Editing a minibinder against an ACT domain-containing protein

The target is an ACT domain-containing protein from Elusimicrobiota.

Target sequence: MAISVVKQYSVFLINEPGALKNFAELFVRENVDVIAISQDVRYDAAVVRLAIKYEQEISHALTKAGFTSVKTDAICLDAPNRVGLIRDIGSVLSNNGINITTIYGTAGAGTDSRWIIVVNDITKALNALEASGLFN

Starting binder sequence: RSKEELVEEAMELVDEYFPGITERERRRTRRRVERIFEATKKDPEEMAEIIKQLIKQFGRRGLSIRSLQAALETLLPIAQQ

Here is the predicted structure of the unmutated complex.
Amino acid sequence: MAISVVKQYSVFLINEPGALKNFAELFVRENVDVIAISQDVRYDAAVVRLAIKYEQEISHALTKAGFTSVKTDAICLDAPNRVGLIRDIGSVLSNNGINITTIYGTAGAGTDSRWIIVVNDITKALNALEASGLFN
Amino acid sequence: RSKEELVEEAMELVDEYFPGITERERRRTRRRVERIFEATKKDPEEMAEIIKQLIKQFGRRGLSIRSLQAALETLLPIAQQ
Repeated sequence: MAISVVKQYSVFLINEPGALKNFAELFVRENVDVIAISQDVRYDAAVVRLAIKYEQEISHALTKAGFTSVKTDAICLDAPNRVGLIRDIGSVLSNNGINITTIYGTAGAGTDSRWIIVVNDITKALNALEASGLFN
Repeated sequence: RSKEELVEEAMELVDEYFPGITERERRRTRRRVERIFEATKKDPEEMAEIIKQLIKQFGRRGLSIRSLQAALETLLPIAQQ
């Protein structure tokens, strides 16, 4: 079980067939190791949230490809998938007055899960999660 | 530069790239830009560049003002960090 910090890129696309595929061609060209991805559609645009390793920098590649993007720090939680995990994460953060602004991830039946969490105060959130004993 | 100057700069681009919007749509867009700069703790000039690129991108591609407003809303929690 691990708590780490990753970089999240919020990238703005046109909401049309092929937009995500065209964006994902960047992952191939730049050998991007995707940790997690989500897309949310708003009218005729979409925002893609892309989490990658902290050490890998793609801001320049995004700009060269003509994408507008915003980078932010996010929490990456790797934990065994279980019933109640998300509730327990939510309780730790809410008991410490921390607002979750974005959460996405993957979980397999009986396997590990990975959650990307954007919060309003990442330092306080990391301290709260580490102090909780939830991931010991 | 002051936050008001950054807002005015952004709204000049909105006027240029979205010339057909109503006064109500313009006020709603301005309010979102204002909230982003009010919330921005680090490097308001960098945030201003991001906002200007969004306005240009959305305007050039013929995207709706409603889509621009939604994109600005996604910046607000990032600015609060």

Every structure here is computed, and every statement about binding rests on a prediction for the modelled interface, not on a measurement.

1. The edit A71K, in the binder's helix 4, is predicted to be severely damaging. Ala71 rests against the target's Phe12, whereas lysine meets the target's Ala45 and the whole pose shifts. Binder Phe58 leaves Phe12, and binder Ser64 and Ser67 lose backbone hydrogen bonds with the target's Asp44. A long, charged side chain probably cannot fit where a methyl group sat. The starting sequence remains the template, the best design so far, on which the next edits are made.

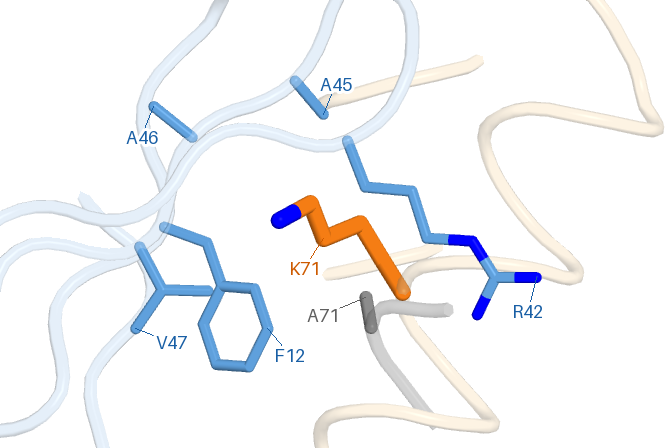
A71K near the target's Phe12, Ala45 and Val47, with the old side chain gray, the new one orange and target residues blue. Throughout, dashed lines are the polar contacts of just the one model drawn; some don't hold up in repeat predictions, and the text doesn't count them.

2. With L54Y and R61V, both in helix 3, predicted affinity falls. Leu54 lies against the target's Phe12 and Thr68; tyrosine keeps both and also reaches Val70. Valine, like the arginine it replaces, touches the target's Ile14. Farther off, binder Gln81 loses its hydrogen bond to the backbone of the target's Asp73. The wider reach of tyrosine brings no net benefit in this pair, though neither edit can be blamed alone.

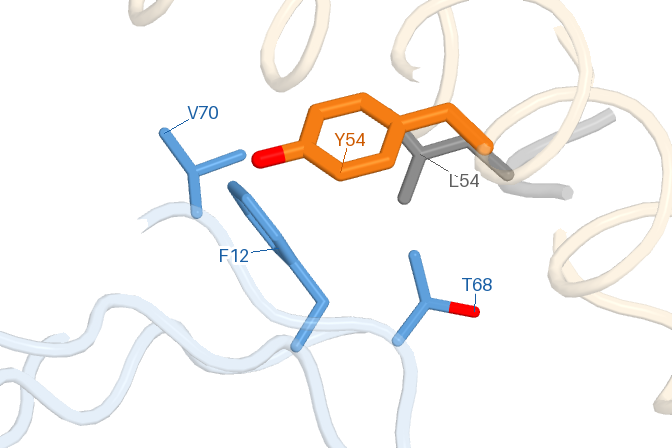
L54Y with the target's Phe12, Thr68 and Val70.

3. F58Q in helix 3 and L63V in the following loop are together predicted to be harmful. Phe58 covers the target's Phe12 and Ala45, but glutamine only grazes Ala45. Valine retains the leucine's contacts with the target's Ile14 and Asp44, while binder Leu54 slips off the target's Thr68. Losing an aromatic ring from a nonpolar patch is a plausible cause, although this design does not isolate it.

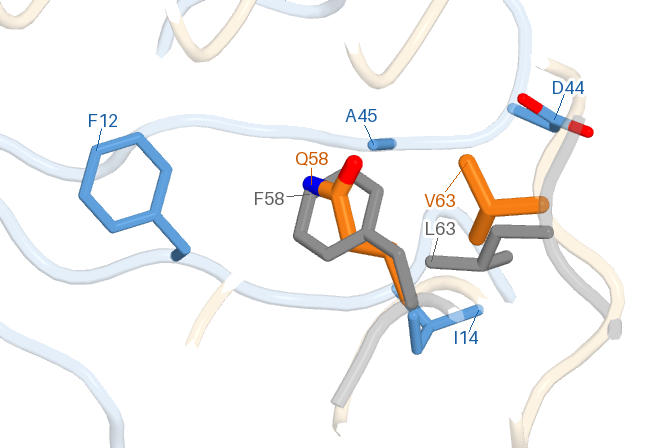
F58Q and L63V with the target's Phe12, Ile14, Asp44 and Ala45.

4. I50V, in helix 3, is predicted to be tolerated. Isoleucine and valine both sit against the target's Val70, so the contact survives the removal of one carbon from a branched, nonpolar side chain. With no clear gain, the template keeps Ile50.

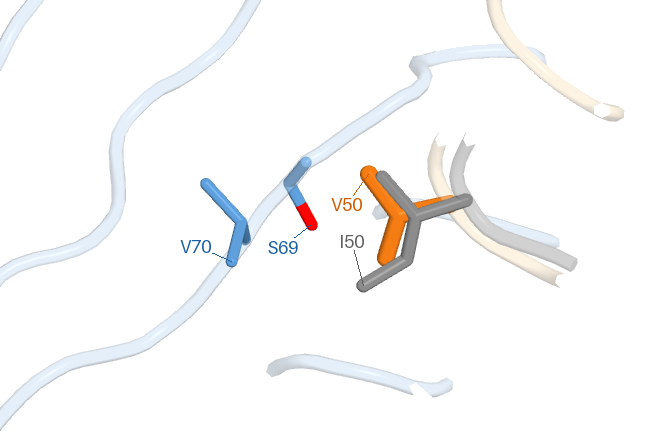
I50V beside the target's Ser69 and Val70.

5. Predicted affinity drops with A70D, in helix 4. Ala70 nestles against the target's Arg42 and Tyr43, and aspartate keeps both contacts while adding a salt bridge to that arginine. The contacts alone would suggest an improvement. One possible explanation is that stripping water from the carboxylate costs more than the ion pair returns; aspartate also favors a helix less than alanine does.

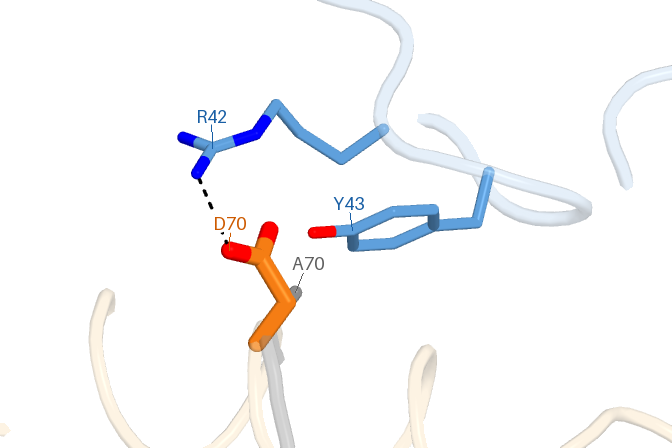
A70D with the target's Arg42 and Tyr43.

6. The helix 3 pair L54F and Q57T is predicted to be damaging. Phenylalanine adds the target's Val70 to the leucine's partners, Phe12 and Thr68, but binder Ile50 loses its own contact with Val70. Gln57 hydrogen-bonds to both the target's Thr68 and the backbone of Phe12, and the shorter threonine keeps only Thr68. Either displacement by the ring or the missing backbone bond could account for the result.

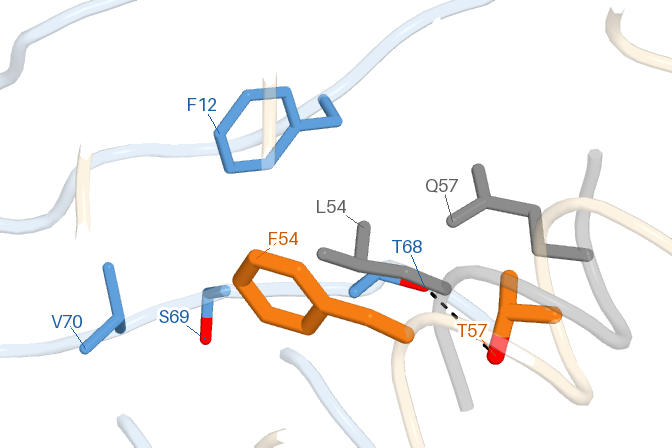
L54F and Q57T with the target's Phe12, Thr68 and Val70.

7. I78M, in helix 4, lowers predicted affinity. Ile78 leans on the target's Val70, and methionine does the same while extending to Ser10. No contact is lost, so the contacts do not explain the decline. A rigid, branched side chain may simply suit this surface better than a flexible one.

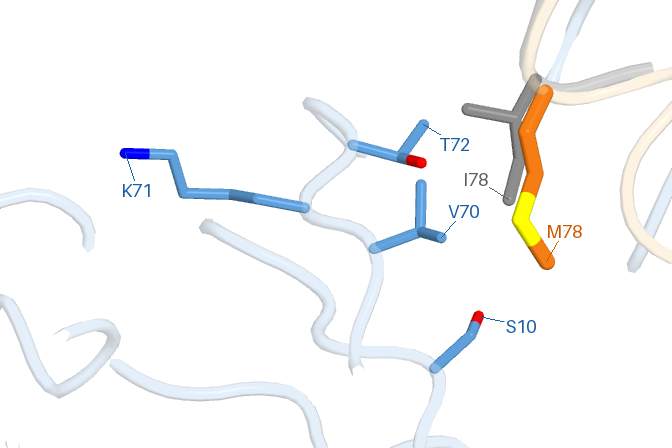
I78M among the target's Ser10, Val70, Lys71 and Thr72.

8. The single edit L54N is predicted to be very harmful. Where leucine fits against the target's Phe12 and Thr68, asparagine hardly reaches either. Binder Gln57 and Gln81 also lose their hydrogen bonds to the target backbone, at Phe12 and Asp73 respectively. The polar amide is a poor substitute for a hydrocarbon here, which suggests that nonpolar packing at position 54 helps hold other contacts in place.

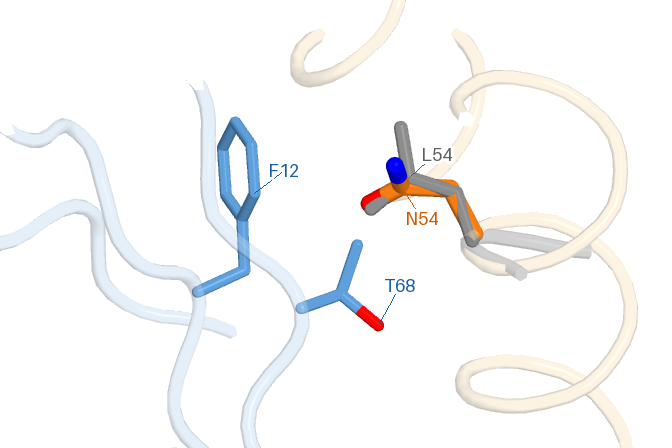
L54N facing the target's Phe12 and Thr68.

9. When L54Y is combined with R66L, in helix 4, predicted affinity falls sharply. Tyrosine again spans the target's Phe12, Thr68 and Val70, and leucine takes over the arginine's contact with the target's Tyr43. However, binder Gln57 loses its bond to the Phe12 backbone, and binder Leu63 leaves the target's Ile14. The decline is steeper than in design 2, but tyrosine is never tested alone, so its share is uncertain.

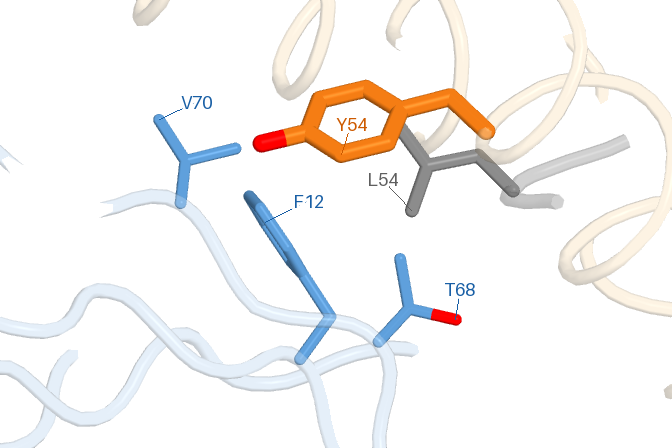
L54Y with the target's Phe12, Thr68 and Val70.

10. L63E and Q81I, the latter at the binder's C terminus, are predicted to be harmful as a pair. Glutamate still touches the target's Ile14 but brings a negative charge close to Asp44, where repulsion is likely. Isoleucine trades the glutamine's hydrogen bonds with the target's Thr72, Asp73 and Val119 for packing against Thr72 and Thr101. Binder Phe58 moves from the target's Phe12 to Ile14, and new hydrogen bonds from helix 3 to the target's Thr68 do not rescue the design.

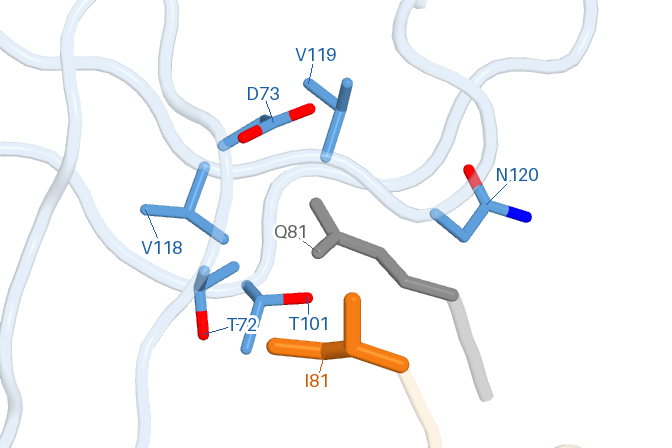
Q81I near the target's Thr72, Asp73, Thr101 and Val119.

11. A large fall in predicted affinity follows R61L and L63Q. Both new side chains still meet the target's Ile14, but position 63 no longer touches the target's Asp44. As in design 10, binder Phe58 leaves the target's Phe12, binder Ser64 loses its backbone bond with Asp44, and binder Arg66 parts from the target's Tyr43. Both designs put a polar residue at 63, hinting that leucine steadies this loop, although each carries a second edit.

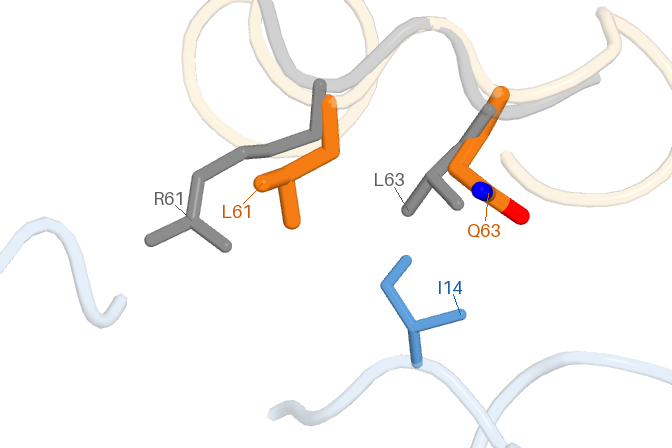
R61L and L63Q by the target's Ile14, with the old binder laid onto the new pose.

12. Q53R in helix 3 and S67G in helix 4 are predicted to be advantageous. Gln53 scarcely touches the target's Thr68, whereas the longer arginine lies against it. Glycine gives up the serine's hydrogen bonds to the target's Arg42 and Asp44 and makes little contact itself. Meanwhile, binder Gln57 gains a bond to the Thr68 backbone, binder Leu63 reaches the target's Ala45, and binder Glu73 forms a salt bridge with the target's Arg42. Removing a side chain may let its neighbors settle closer, but the credit cannot be divided between the edits. This design becomes the template.

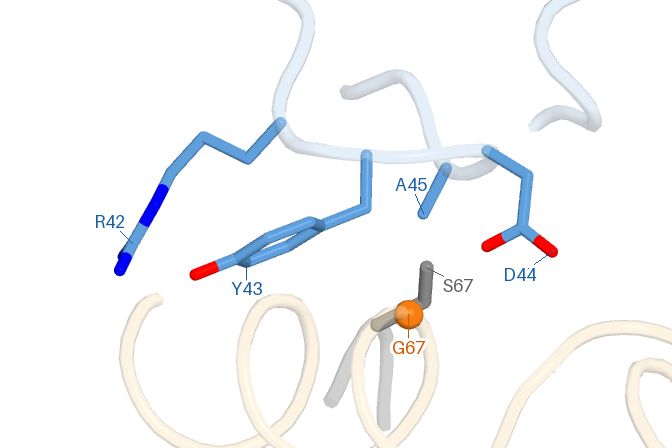
S67G beside the target's Arg42, Tyr43, Asp44 and Ala45.

13. On the new template, A70D is predicted to be damaging. Aspartate gives up the alanine's fit against the target's Arg42 and Tyr43, only brushing the arginine and forming no salt bridge. Binder Phe58 loses the target's Phe12, and the newly gained contacts of binder Gln57 and Leu63 disappear. The charged group appears to unsettle more than its immediate surroundings.

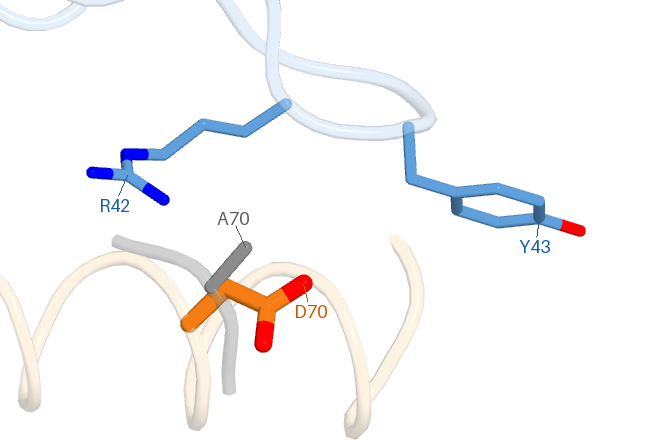
A70D with the target's Arg42 and Tyr43.

14. A71K on this template cuts predicted affinity steeply. This time lysine keeps the alanine's contact with the target's Phe12, adds Ala45, and hydrogen-bonds to the backbone of Leu13 and Ala46. Yet binder Arg53 leaves the target's Thr68, and binder Gln57 loses its backbone partners at Phe12 and Thr68. As in design 1, accommodating the lysine seems to come at the expense of established contacts.

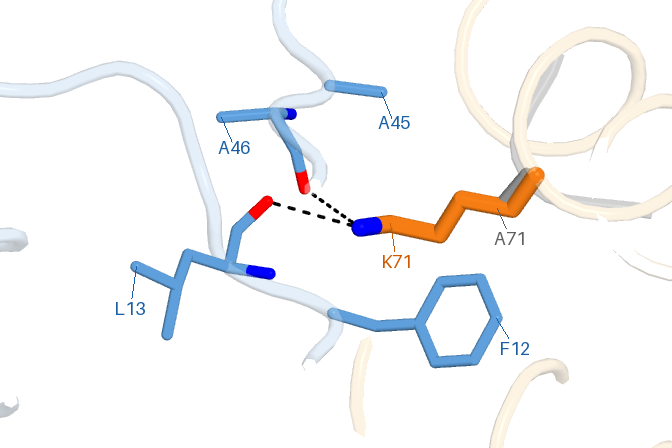
A71K among the target's Phe12, Leu13, Ala45 and Ala46.

15. L54F with R61I is predicted to be highly damaging. Phenylalanine again reaches the target's Val70 as binder Ile50 loses it, and binder Gln57 loses its bond to the target's Phe12 backbone. Isoleucine retains the target's Ile14 but cannot make the salt bridge that Arg61 forms with the target's Glu16 in this template. Every design with a ring at 54 is predicted to bind less well, which is consistent with crowding, though none tests the ring alone.

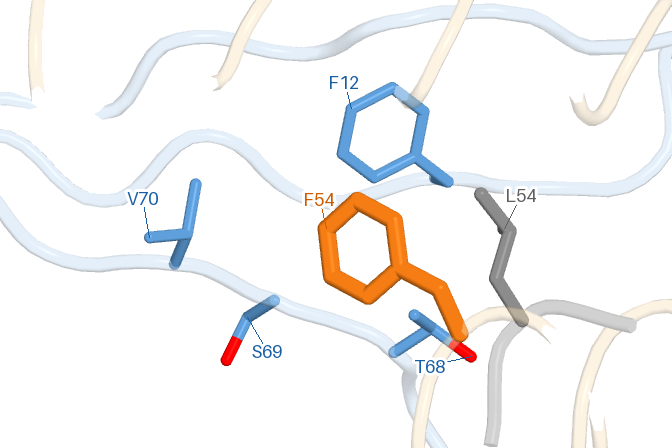
L54F with the target's Phe12, Thr68 and Val70.

16. Predicted affinity falls a long way with R53Y and I78Q. Tyrosine keeps the arginine's contact with the target's Thr68 and bonds to the backbone of Phe67. Glutamine stays on the target's Val70, touches Thr72 and bonds to the backbone of Lys71. Against these additions, binder Leu54 leaves Thr68, and binder Gln57 loses its bonds to the backbone of the target's Phe12 and Thr68. The new hydrogen bonds apparently fail to offset that disruption, which either edit could cause.

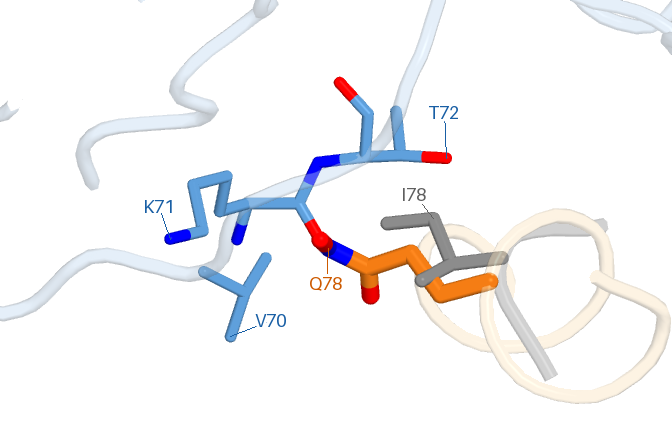
I78Q by the target's Val70, Lys71 and Thr72, with the old binder laid onto the new pose.

17. R61K and L75S, the latter in helix 4, are together predicted to be harmless. Lysine keeps the target's Ile14 without the salt bridge to Glu16. Leu75 touches the target's Phe12 and Val70, while serine touches Phe12 and Val47. Binder Leu76 and Ala79 move in on Phe12 and Val70 respectively, perhaps compensating for the smaller side chain. The salt bridge from binder Glu73 to the target's Arg42 also goes, so neither ion pair looks indispensable. The template stays as it is.

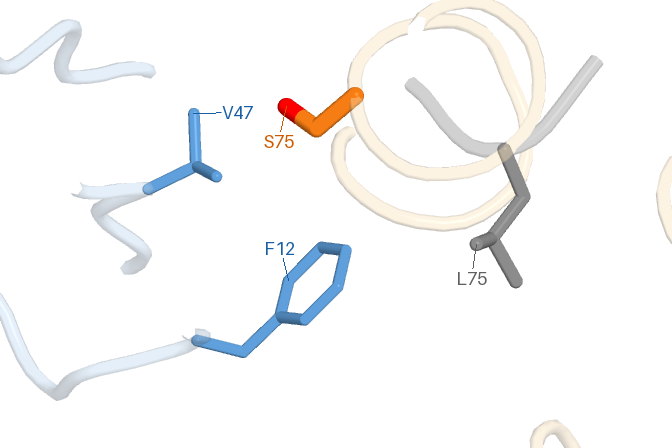
L75S with the target's Phe12 and Val47, with the old binder laid onto the new pose.

18. K42R, in a binder loop, is predicted to be helpful. The lysine has no steady contact with the target, whereas arginine hydrogen-bonds to the target's Thr72 and the backbone of Lys71. Binder Leu54 gains a backbone hydrogen bond with the target's Thr68, and binder Gln81 exchanges its bond to the target's Val119 for one to Thr101. Since the charge is unchanged, the benefit probably comes from the reach and multiple donors of the guanidinium group. This design becomes the template.

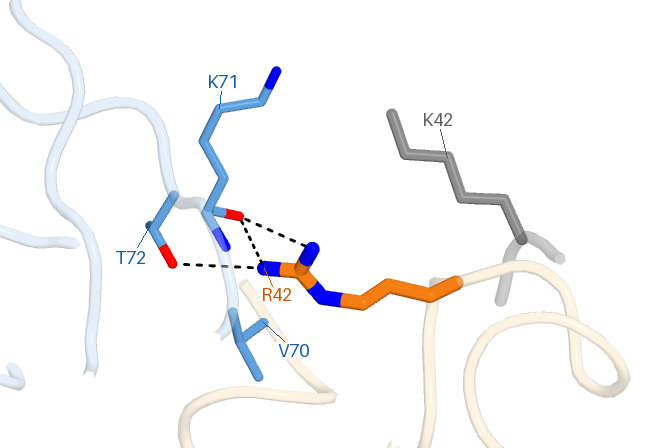
K42R beside the target's Val70, Lys71 and Thr72.

19. With A70D added to this template, predicted affinity falls. Aspartate preserves the alanine's contacts with the target's Arg42 and Tyr43 and bonds to the backbone of Asp44, but sits close to that residue's negative charge. Binder Phe58 loses the target's Phe12, and binder Leu63 loses the target's Ala45. Aspartate makes different contacts on each template yet always fares worse, suggesting that the site prefers a small, uncharged residue.

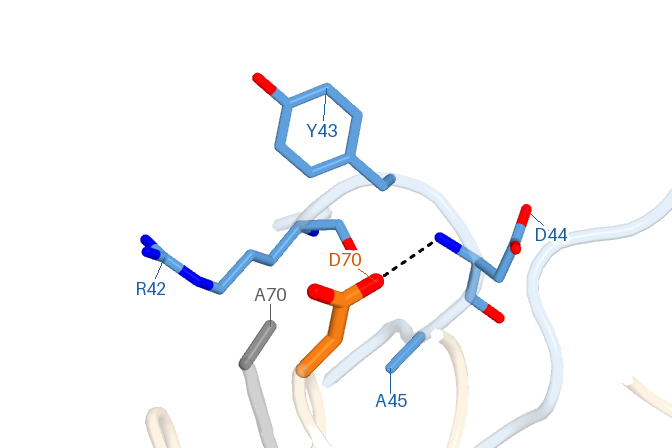
A70D with the target's Arg42, Tyr43, Asp44 and Ala45.

The best design overall is design 18, which carries K42R, Q53R and S67G. It is predicted to bind far better than the starting sequence, and its interface is modelled with confidence.

Final binder sequence: RSKEELVEEAMELVDEYFPGITERERRRTRRRVERIFEATKRDPEEMAEIIKRLIKQFGRRGLSIRGLQAALETLLPIAQQ

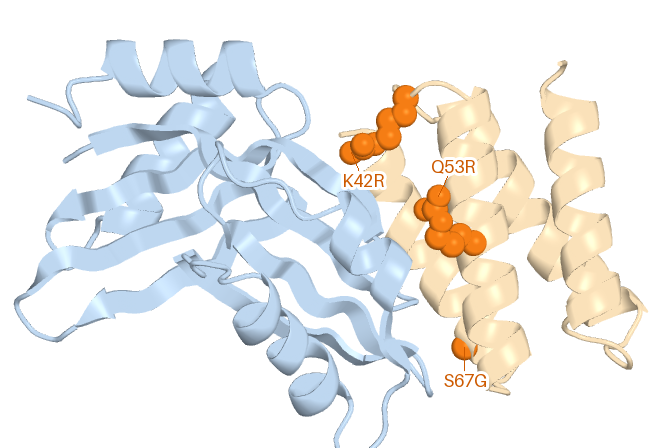
The final complex, with the target pale blue, the binder pale orange and the side chains that differ from the start as orange spheres.

The predictions favor a closely fitted nonpolar center around the target's Phe12, supplied by binder Leu54, Phe58 and Ala71, with Thr74 and Leu75 alongside. Position 54 does best with leucine, and position 71 with alanine rather than lysine. The target's Val70 suits branched hydrocarbons, namely isoleucine or valine at binder position 50 and isoleucine at 78. Its Ile14 and Ala45 are well served by binder Leu63.

Around this center, the predictions favor polar groups that reach the target without displacing their neighbors. Binder Gln57 bonds to the backbone of the target's Phe12 and Thr68, and binder Arg42 to the target's Lys71 and Thr72. The loop bearing the target's Tyr43 and Asp44 takes hydrogen bonds from binder Ser64 and suits a small Ala70 and Gly67, the glycine having been tested only with Arg53. Position 61 does best with a long, basic side chain, although its alternatives all come paired with other edits.

The predictions argue against aspartate at binder position 70, lysine at 71, asparagine at 54 and methionine at 78, and less directly against rings at 54 and polar residues at 58 or 63. On this target, an added contact tends to help predicted affinity only when the packing and backbone bonds around its Phe12 and Thr68 survive.